# Nanobody design against a VapC family toxin

A loop tryptophan is the most distinctive residue of this site on a type II toxin-antitoxin system VapC family toxin from Sphingomonadaceae. The helices nearby present a mix of leucines and acidic side chains.

Target sequence: MLSVVVLDASALLALLKCEAGAEIVEASLEQAVIGSVNLGEAAQIQYLYGWKRSDFETAIALMEITIVPVSHKIAIDAADFRELARKSGISQADCLCLALAKSRNAVALTADRDWLKIADIVGVNVQLIR

Starting design, a 114-residue nanobody (VHH): QVQLVESGGGLVQAGGSLRLSCAASGSISNKFIMGWYRQAPGKQRELVAAITLFDRIYYADSVKGRFTLSRDNAKNTVYLQMNSLKPEDTAVYYCNVLGPRPYWGQGTQVTVSS

Predicted structure:
Amino acid sequence: MLSVVVLDASALLALLKCEAGAEIVEASLEQAVIGSVNLGEAAQIQYLYGWKRSDFETAIALMEITIVPVSHKIAIDAADFRELARKSGISQADCLCLALAKSRNAVALTADRDWLKIADIVGVNVQLIR
Amino acid sequence: QVQLVESGGGLVQAGGSLRLSCAASGSISNKFIMGWYRQAPGKQRELVAAITLFDRIYYADSVKGRFTLSRDNAKNTVYLQMNSLKPEDTAVYYCNVLGPRPYWGQGTQVTVSS
Repeated sequence: MLSVVVLDASALLALLKCEAGAEIVEASLEQAVIGSVNLGEAAQIQYLYGWKRSDFETAIALMEITIVPVSHKIAIDAADFRELARKSGISQADCLCLALAKSRNAVALTADRDWLKIADIVGVNVQLIR
Repeated sequence: QVQLVESGGGLVQAGGSLRLSCAASGSISNKFIMGWYRQAPGKQRELVAAITLFDRIYYADSVKGRFTLSRDNAKNTVYLQMNSLKPEDTAVYYCNVLGPRPYWGQGTQVTVSS
């Protein structure tokens, strides 16, 4: 049985843009989910590079990535994570991704090495894609 | 900068075939998502077929089984073989590349007469 994998924006973008680490994300695609806030974060980044909404939505559909809305429990768990890791400078979006990963007993995939510093604090298994 | 040049469009009778080509030049990677869209008069642009960075190929339901997408990496060219053409396939066909930025060709007309 394969565990769920949760992508942050950097992991999703590495896949979509064929950046370093894309292969790790691609290997997990059948088990991959992304939270809706982290999806929006990725879209905003691509808008800066001239992608239109339709480009982003087409790319996501082609990759068949499952999108998970933010539940009230995830939102509050994320607030707890942010308080626990307050000194780290972790963003709200990062905490939402980690909370989703914890709720699913899943690995969180990211390119952000700073997540390794907070993984143990919030009790989430974090894997770098590069 | 990426430039995309489509060719191969034209007029054909229903049931016929056409082969579209899209030659890419400039700062291009053969791992970018590449594909074909089409737009009929008065309709919105729709995705027809695309090949992903891991060589997975998508086809719209309306063309599945009739159209075949292929890529020649040595020439940075994608081909759309269109068989069993129907009047409903009449449209301007656009090549698209989704790299760090999106790129579009100028389009090639395909007209299928009944």

Structures and outcomes alike come from computational predictions of the interface, and none is measured. Residues are numbered sequentially along each chain, without an antibody numbering scheme. Each substitution is made in the binder, on the best design so far.

## 1. P102I

P102, in the binder's CDR3, rests against target loop residues G50 and W51. The P102I variant's predicted binding underperforms that of the starting design.

Isoleucine keeps target W51 and reaches D55, but leaves G50. Binder R101 loses target Y49, binder L98 trades target D55 for A59, and binder A50 picks up target L62. Proline's rigid ring may help hold CDR3 against the target loop.

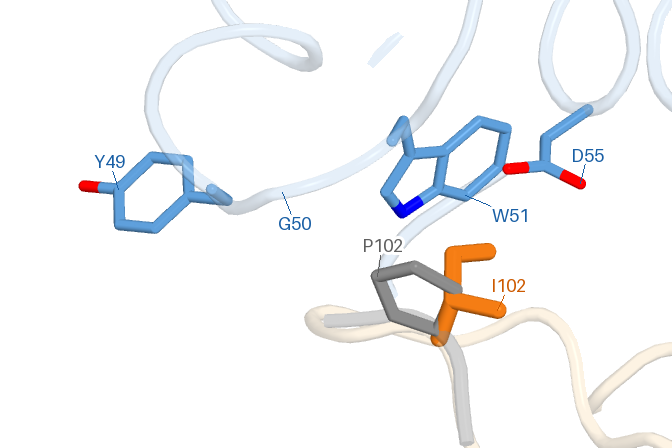
P102I beside target Y49, G50, W51 and D55, with the old side chain in gray, the new one in orange and target residues in blue. Each close-up shows one of several predicted models, with close polar atoms joined by dashes; the text counts only contacts that most of the models share.

## 2. P102Y

P102Y puts a large aromatic ring in place of the proline that meets target G50 and W51. It leaves the nanobody a weaker binder in the prediction.

Tyrosine lies against target K52 and D55, hydrogen bonding to D55 and to the K52 backbone, while binder F32 gains target L15. These additions apparently do not make up for the proline's fit on the loop.

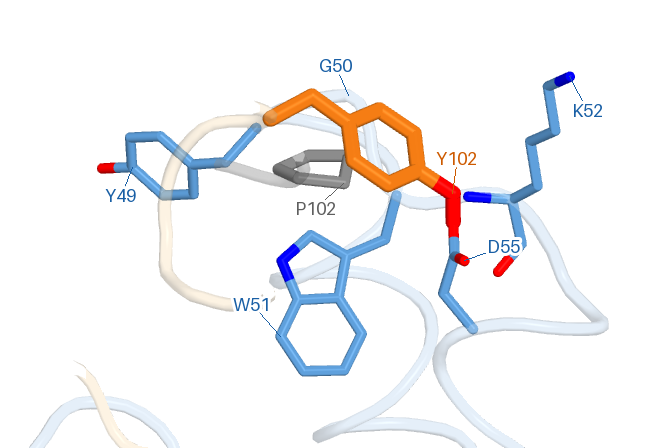
P102Y with target Y49, G50, W51, K52 and D55.

## 3. F54E

F54 in CDR2 lies against E26 on a target helix, and F54E swaps its ring for a carboxylate. The substitution appears to compromise predicted binding severely.

The variant cannot be placed reliably on the target. Losing a hydrophobic ring and bringing a negative charge next to target E26 are both plausible causes.

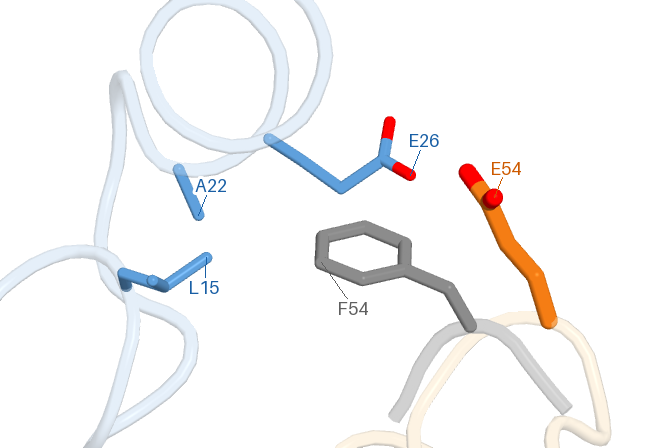
F54E laid onto the earlier design's pose, with target L15, A22 and E26.

## 4. P102K

P102K replaces the proline on target G50 and W51 with a flexible, positively charged side chain. The computed outcome is a loss of binding.

Lysine leaves both residues and forms a salt bridge with target D55. Binder L53 gains target L15, and binder R56 pairs with target E30. Like isoleucine and tyrosine, lysine reaches D55 but gives up G50, which suggests that proline's shape is worth more than the added contacts.

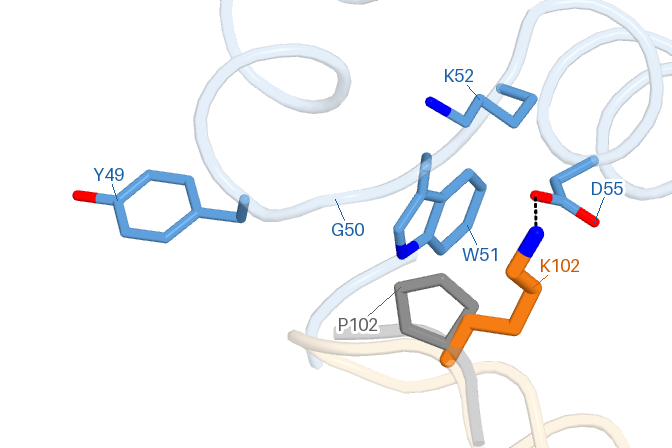
P102K with target Y49, G50, W51, K52 and D55.

## 5. R101K

R101 in CDR3 leans on target Y49, and R101K keeps its charge on a smaller head group. The variant's modelled binding parallels that of the starting design, which stays the best design so far.

Lysine only grazes target Y49 and W51, while binder L53 gains target L15. The guanidinium group seems dispensable here.

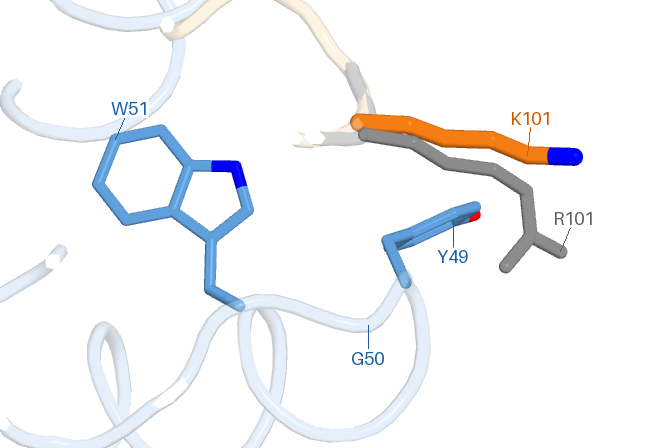
R101K with target Y49, G50 and W51.

## 6. I33T

I33 in CDR1 makes only glancing contact with target L62 and M63, and I33T makes it smaller and more polar. The nanobody is predicted to be an equally good binder, and the substitution is not kept.

Threonine still brushes target L62. Binder A50 gains that leucine, and binder F54 gains target E23. So light a contact can probably be made by either beta-branched side chain.

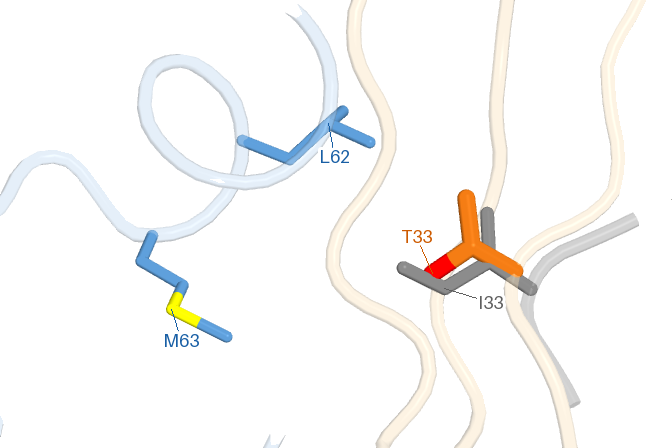
I33T with target L62 and M63.

## 7. G99D

G99 in CDR3 makes a backbone hydrogen bond to target W51. G99D, which adds a short acidic side chain, appears to boost predicted binding and gives the new best design so far.

Aspartate itself holds no steady contact with the target. In CDR1, however, N30 now meets target C18 and F32 meets target L15 and L16, while binder R56 loses its salt bridge to target E64. The effect looks indirect: replacing a flexible glycine may restrict CDR3 and change how the other loops sit.

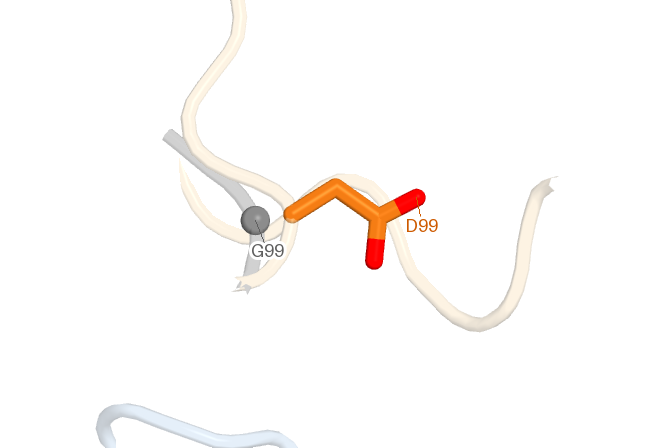
G99D, with no target residue close enough to be drawn.

## 8. R101E

With G99D carried forward, R101E reverses the charge of the side chain resting on target Y49. The predicted outcome is no real change in binding, and arginine stays.

Glutamate also lies against target Y49, though binder F32 loses target W51. Arginine, lysine and glutamate all have an aliphatic stem, which may matter more here than the charge at its tip.

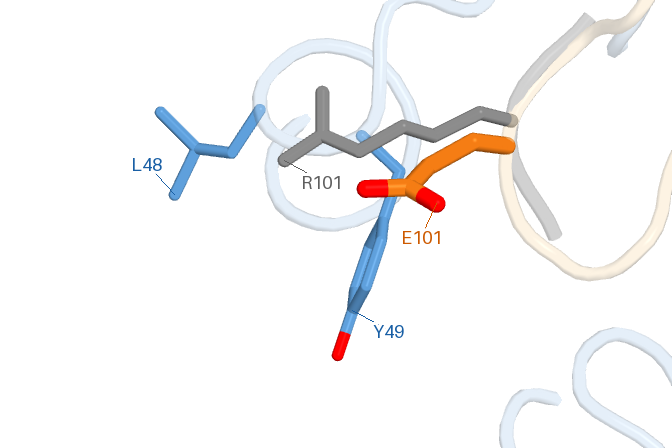
R101E with target L48 and Y49.

## 9. R101G

R101G removes the side chain on target Y49 altogether. In predicted binding, this variant falls far short of the best design so far.

Glycine only skims target Y49 and W51, and the nanobody shifts on the target. Binder N30 loses target C18, and binder F32 loses target L15 and L16. Binder K31, A50 and R56 pick up target C18, L62 and E26, respectively. A side chain at 101 probably braces the pose, either by covering the tyrosine or by limiting backbone flexibility.

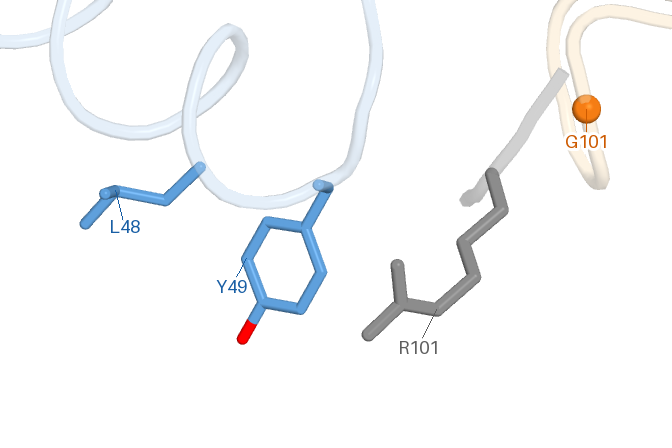
R101G with target L48 and Y49.

## 10. R56S

In the best design so far, R56 in CDR2 forms a salt bridge with target E26 and lies along L62 and M63. R56S is expected to leave the nanobody a much weaker binder.

No dependable binding pose emerges. Serine is short and uncharged, so it presumably supplies neither the ion pair nor the nonpolar contact.

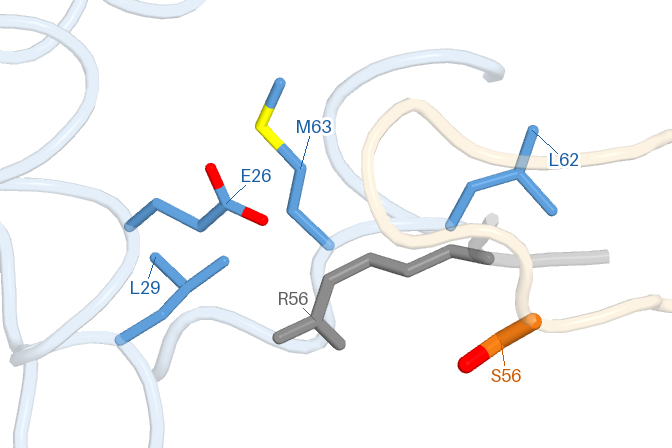
R56S with target E26, L29, L62 and M63.

## 11. A50I

Binder A50, in CDR2, sits just within reach of target L62. A50I, which adds branched hydrophobic bulk, appears to compromise computed binding heavily.

The placement of the nanobody becomes uncertain, so no new contacts can be assigned. Isoleucine suits a leucine chemically, but there may be no room for it here.

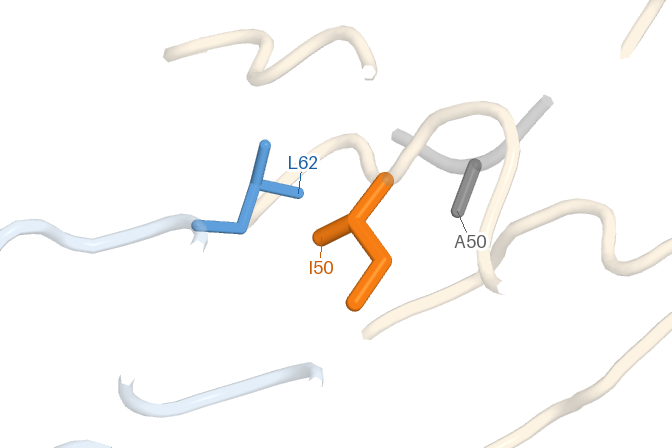
A50I with target L62.

## 12. R56Y

R56Y puts an aromatic ring where arginine pairs with target E26 and covers L62 and M63. The modelled outcome is a large loss of binding.

The variant has no well-defined position on the target. Tyrosine offers bulk and a hydrogen bond donor, but these apparently cannot stand in for a long, charged side chain.

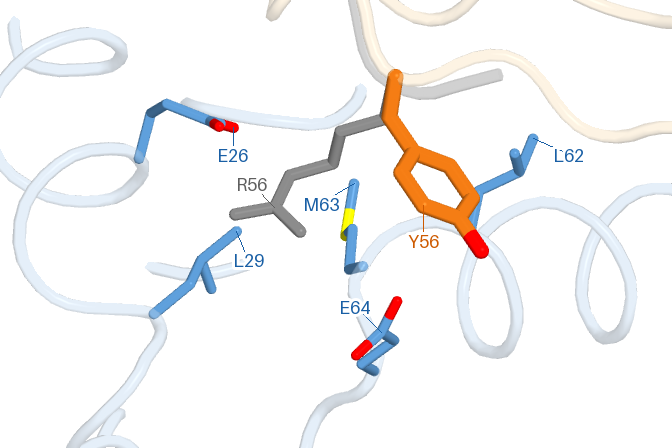
R56Y laid onto the earlier design's pose, with target E26, L29, L62, M63 and E64.

## 13. F54H

Binder F54 now nestles among target L15, A22, E23 and E26, and F54H gives it a smaller, more polar ring. The variant's predicted binding underperforms that of the best design so far by a wide margin.

Its pose is too uncertain to interpret. Together with F54E, this suggests that the patch needs a nonpolar surface against its leucine, alanine and glutamate stems.

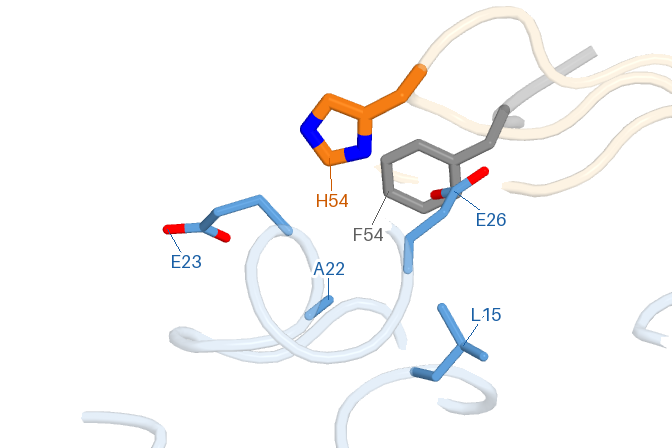
F54H with target L15, A22, E23 and E26.

## 14. T52L

T52 in CDR2 touches target L62, and T52L makes it longer and fully hydrophobic. This leaves the nanobody a far weaker binder as modelled.

Leucine contacts target M63 instead. Binder R56 loses its salt bridge with target E26, binder F54 loses target A22, and binder F32 loses target C18. The extra bulk probably pushes these neighbors off their partners.

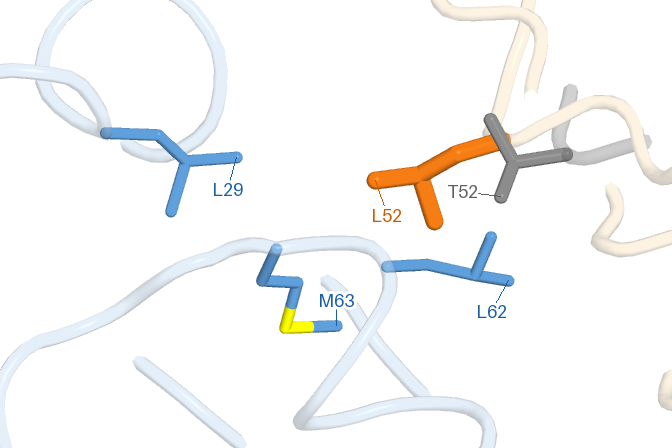
T52L with target L29, L62 and M63.

## 15. A50W

A50W places the largest side chain where alanine lightly touches target L62. It appears to compromise predicted binding drastically.

No reliable complex is obtained. As with isoleucine, crowding is the likely reason, so binder position 50 seems to need a small residue.

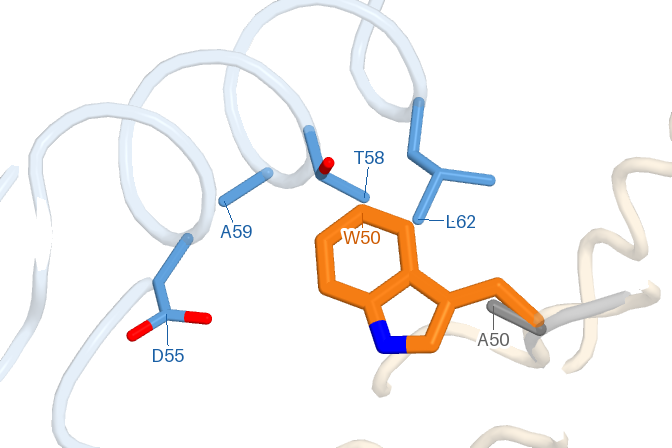
A50W laid onto the earlier design's pose, with target D55, T58, A59 and L62.

## 16. R56K

R56K keeps the positive charge of the arginine that bridges to target E26 and runs along L62 and M63. The predicted outcome is a steep loss of binding.

The variant finds no convincing pose, so charge alone seems insufficient. Serine, tyrosine and lysine all lack the flat guanidinium group, whose reach and multiple hydrogen bond donors may be what this position requires.

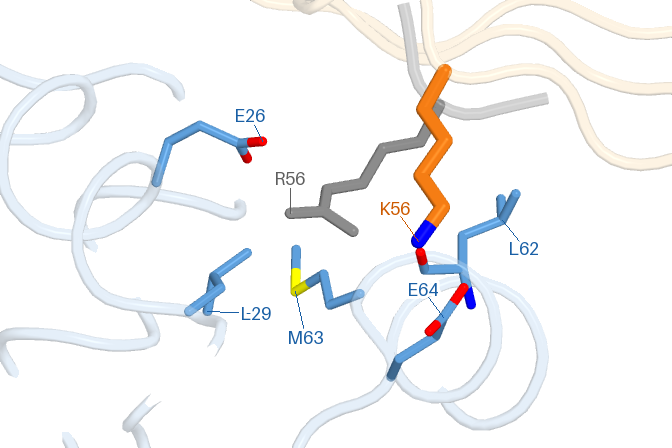
R56K laid onto the earlier design's pose, with target E26, L29, L62, M63 and E64.

## 17. F32Y

F32 in CDR1 contacts target L15, L16, C18, W51 and M63, and F32Y adds a hydroxyl to its ring. The variant outperforms the best design so far in predicted binding and is carried forward.

Tyrosine keeps target L15, L16 and C18 but leaves W51 and M63, and binder R56 also loses target M63. No new hydrogen bond appears, and the contacts do not explain the gain.

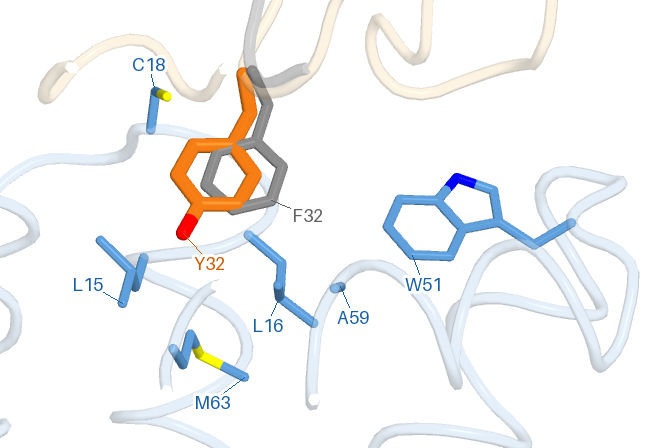
F32Y with target L15, L16, C18, W51, A59 and M63.

## 18. Y58L

Binder Y58, in CDR2, rests on target L62, and Y58L trades its ring for a smaller aliphatic side chain. The substitution leaves the nanobody a stronger binder in the prediction and is kept.

Leucine holds on to target L62 and adds A61. Its branched shape probably fits this nonpolar stretch of helix better than a flat ring does.

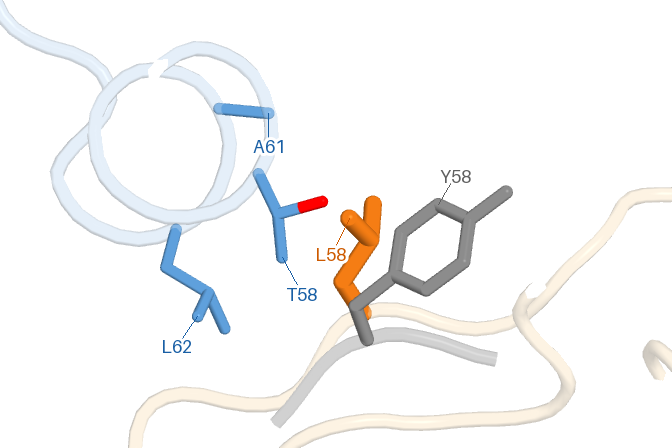
Y58L with target T58, A61 and L62.

## The final design

The best design overall is F32Y/Y58L/G99D. It is predicted to bind far better than the starting design, and its interface is modelled with confidence.

Final sequence: QVQLVESGGGLVQAGGSLRLSCAASGSISNKYIMGWYRQAPGKQRELVAAITLFDRILYADSVKGRFTLSRDNAKNTVYLQMNSLKPEDTAVYYCNVLDPRPYWGQGTQVTVSS

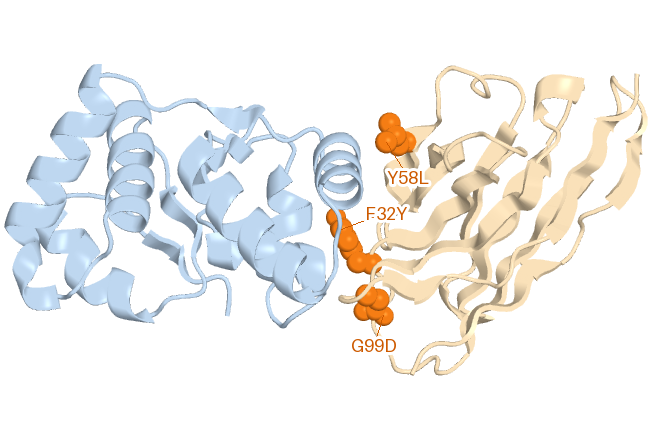
The whole final complex, with the target in pale blue, the binder in pale orange and the F32Y/Y58L/G99D side chains as orange spheres.

## What this target wants from a binder

The predictions favor a closely fitted CDR2 on the target helices. Binder position 54 prefers phenylalanine, against target L15, E23 and E26. Position 56 prefers arginine, which in the final design bridges to target E26 and E30 and lies along L29 and L62. Binder I33, T52 and L58 also gather around target L62, with leucine favored over tyrosine at 58. In CDR1, tyrosine is favored over phenylalanine at 32, covering target L15, L16 and C18.

CDR3 holds the tryptophan loop. Binder L98, P100 and P102 all meet target W51, P100 through a backbone hydrogen bond. The predictions favor proline at 102, aspartate over glycine at 99, and a long side chain of either charge at 101 beside target Y49.

They disfavor polar replacements at binder position 54, replacing R56 even with lysine, added bulk at 50 or 52, glycine at 101, and giving up P102 to reach target D55.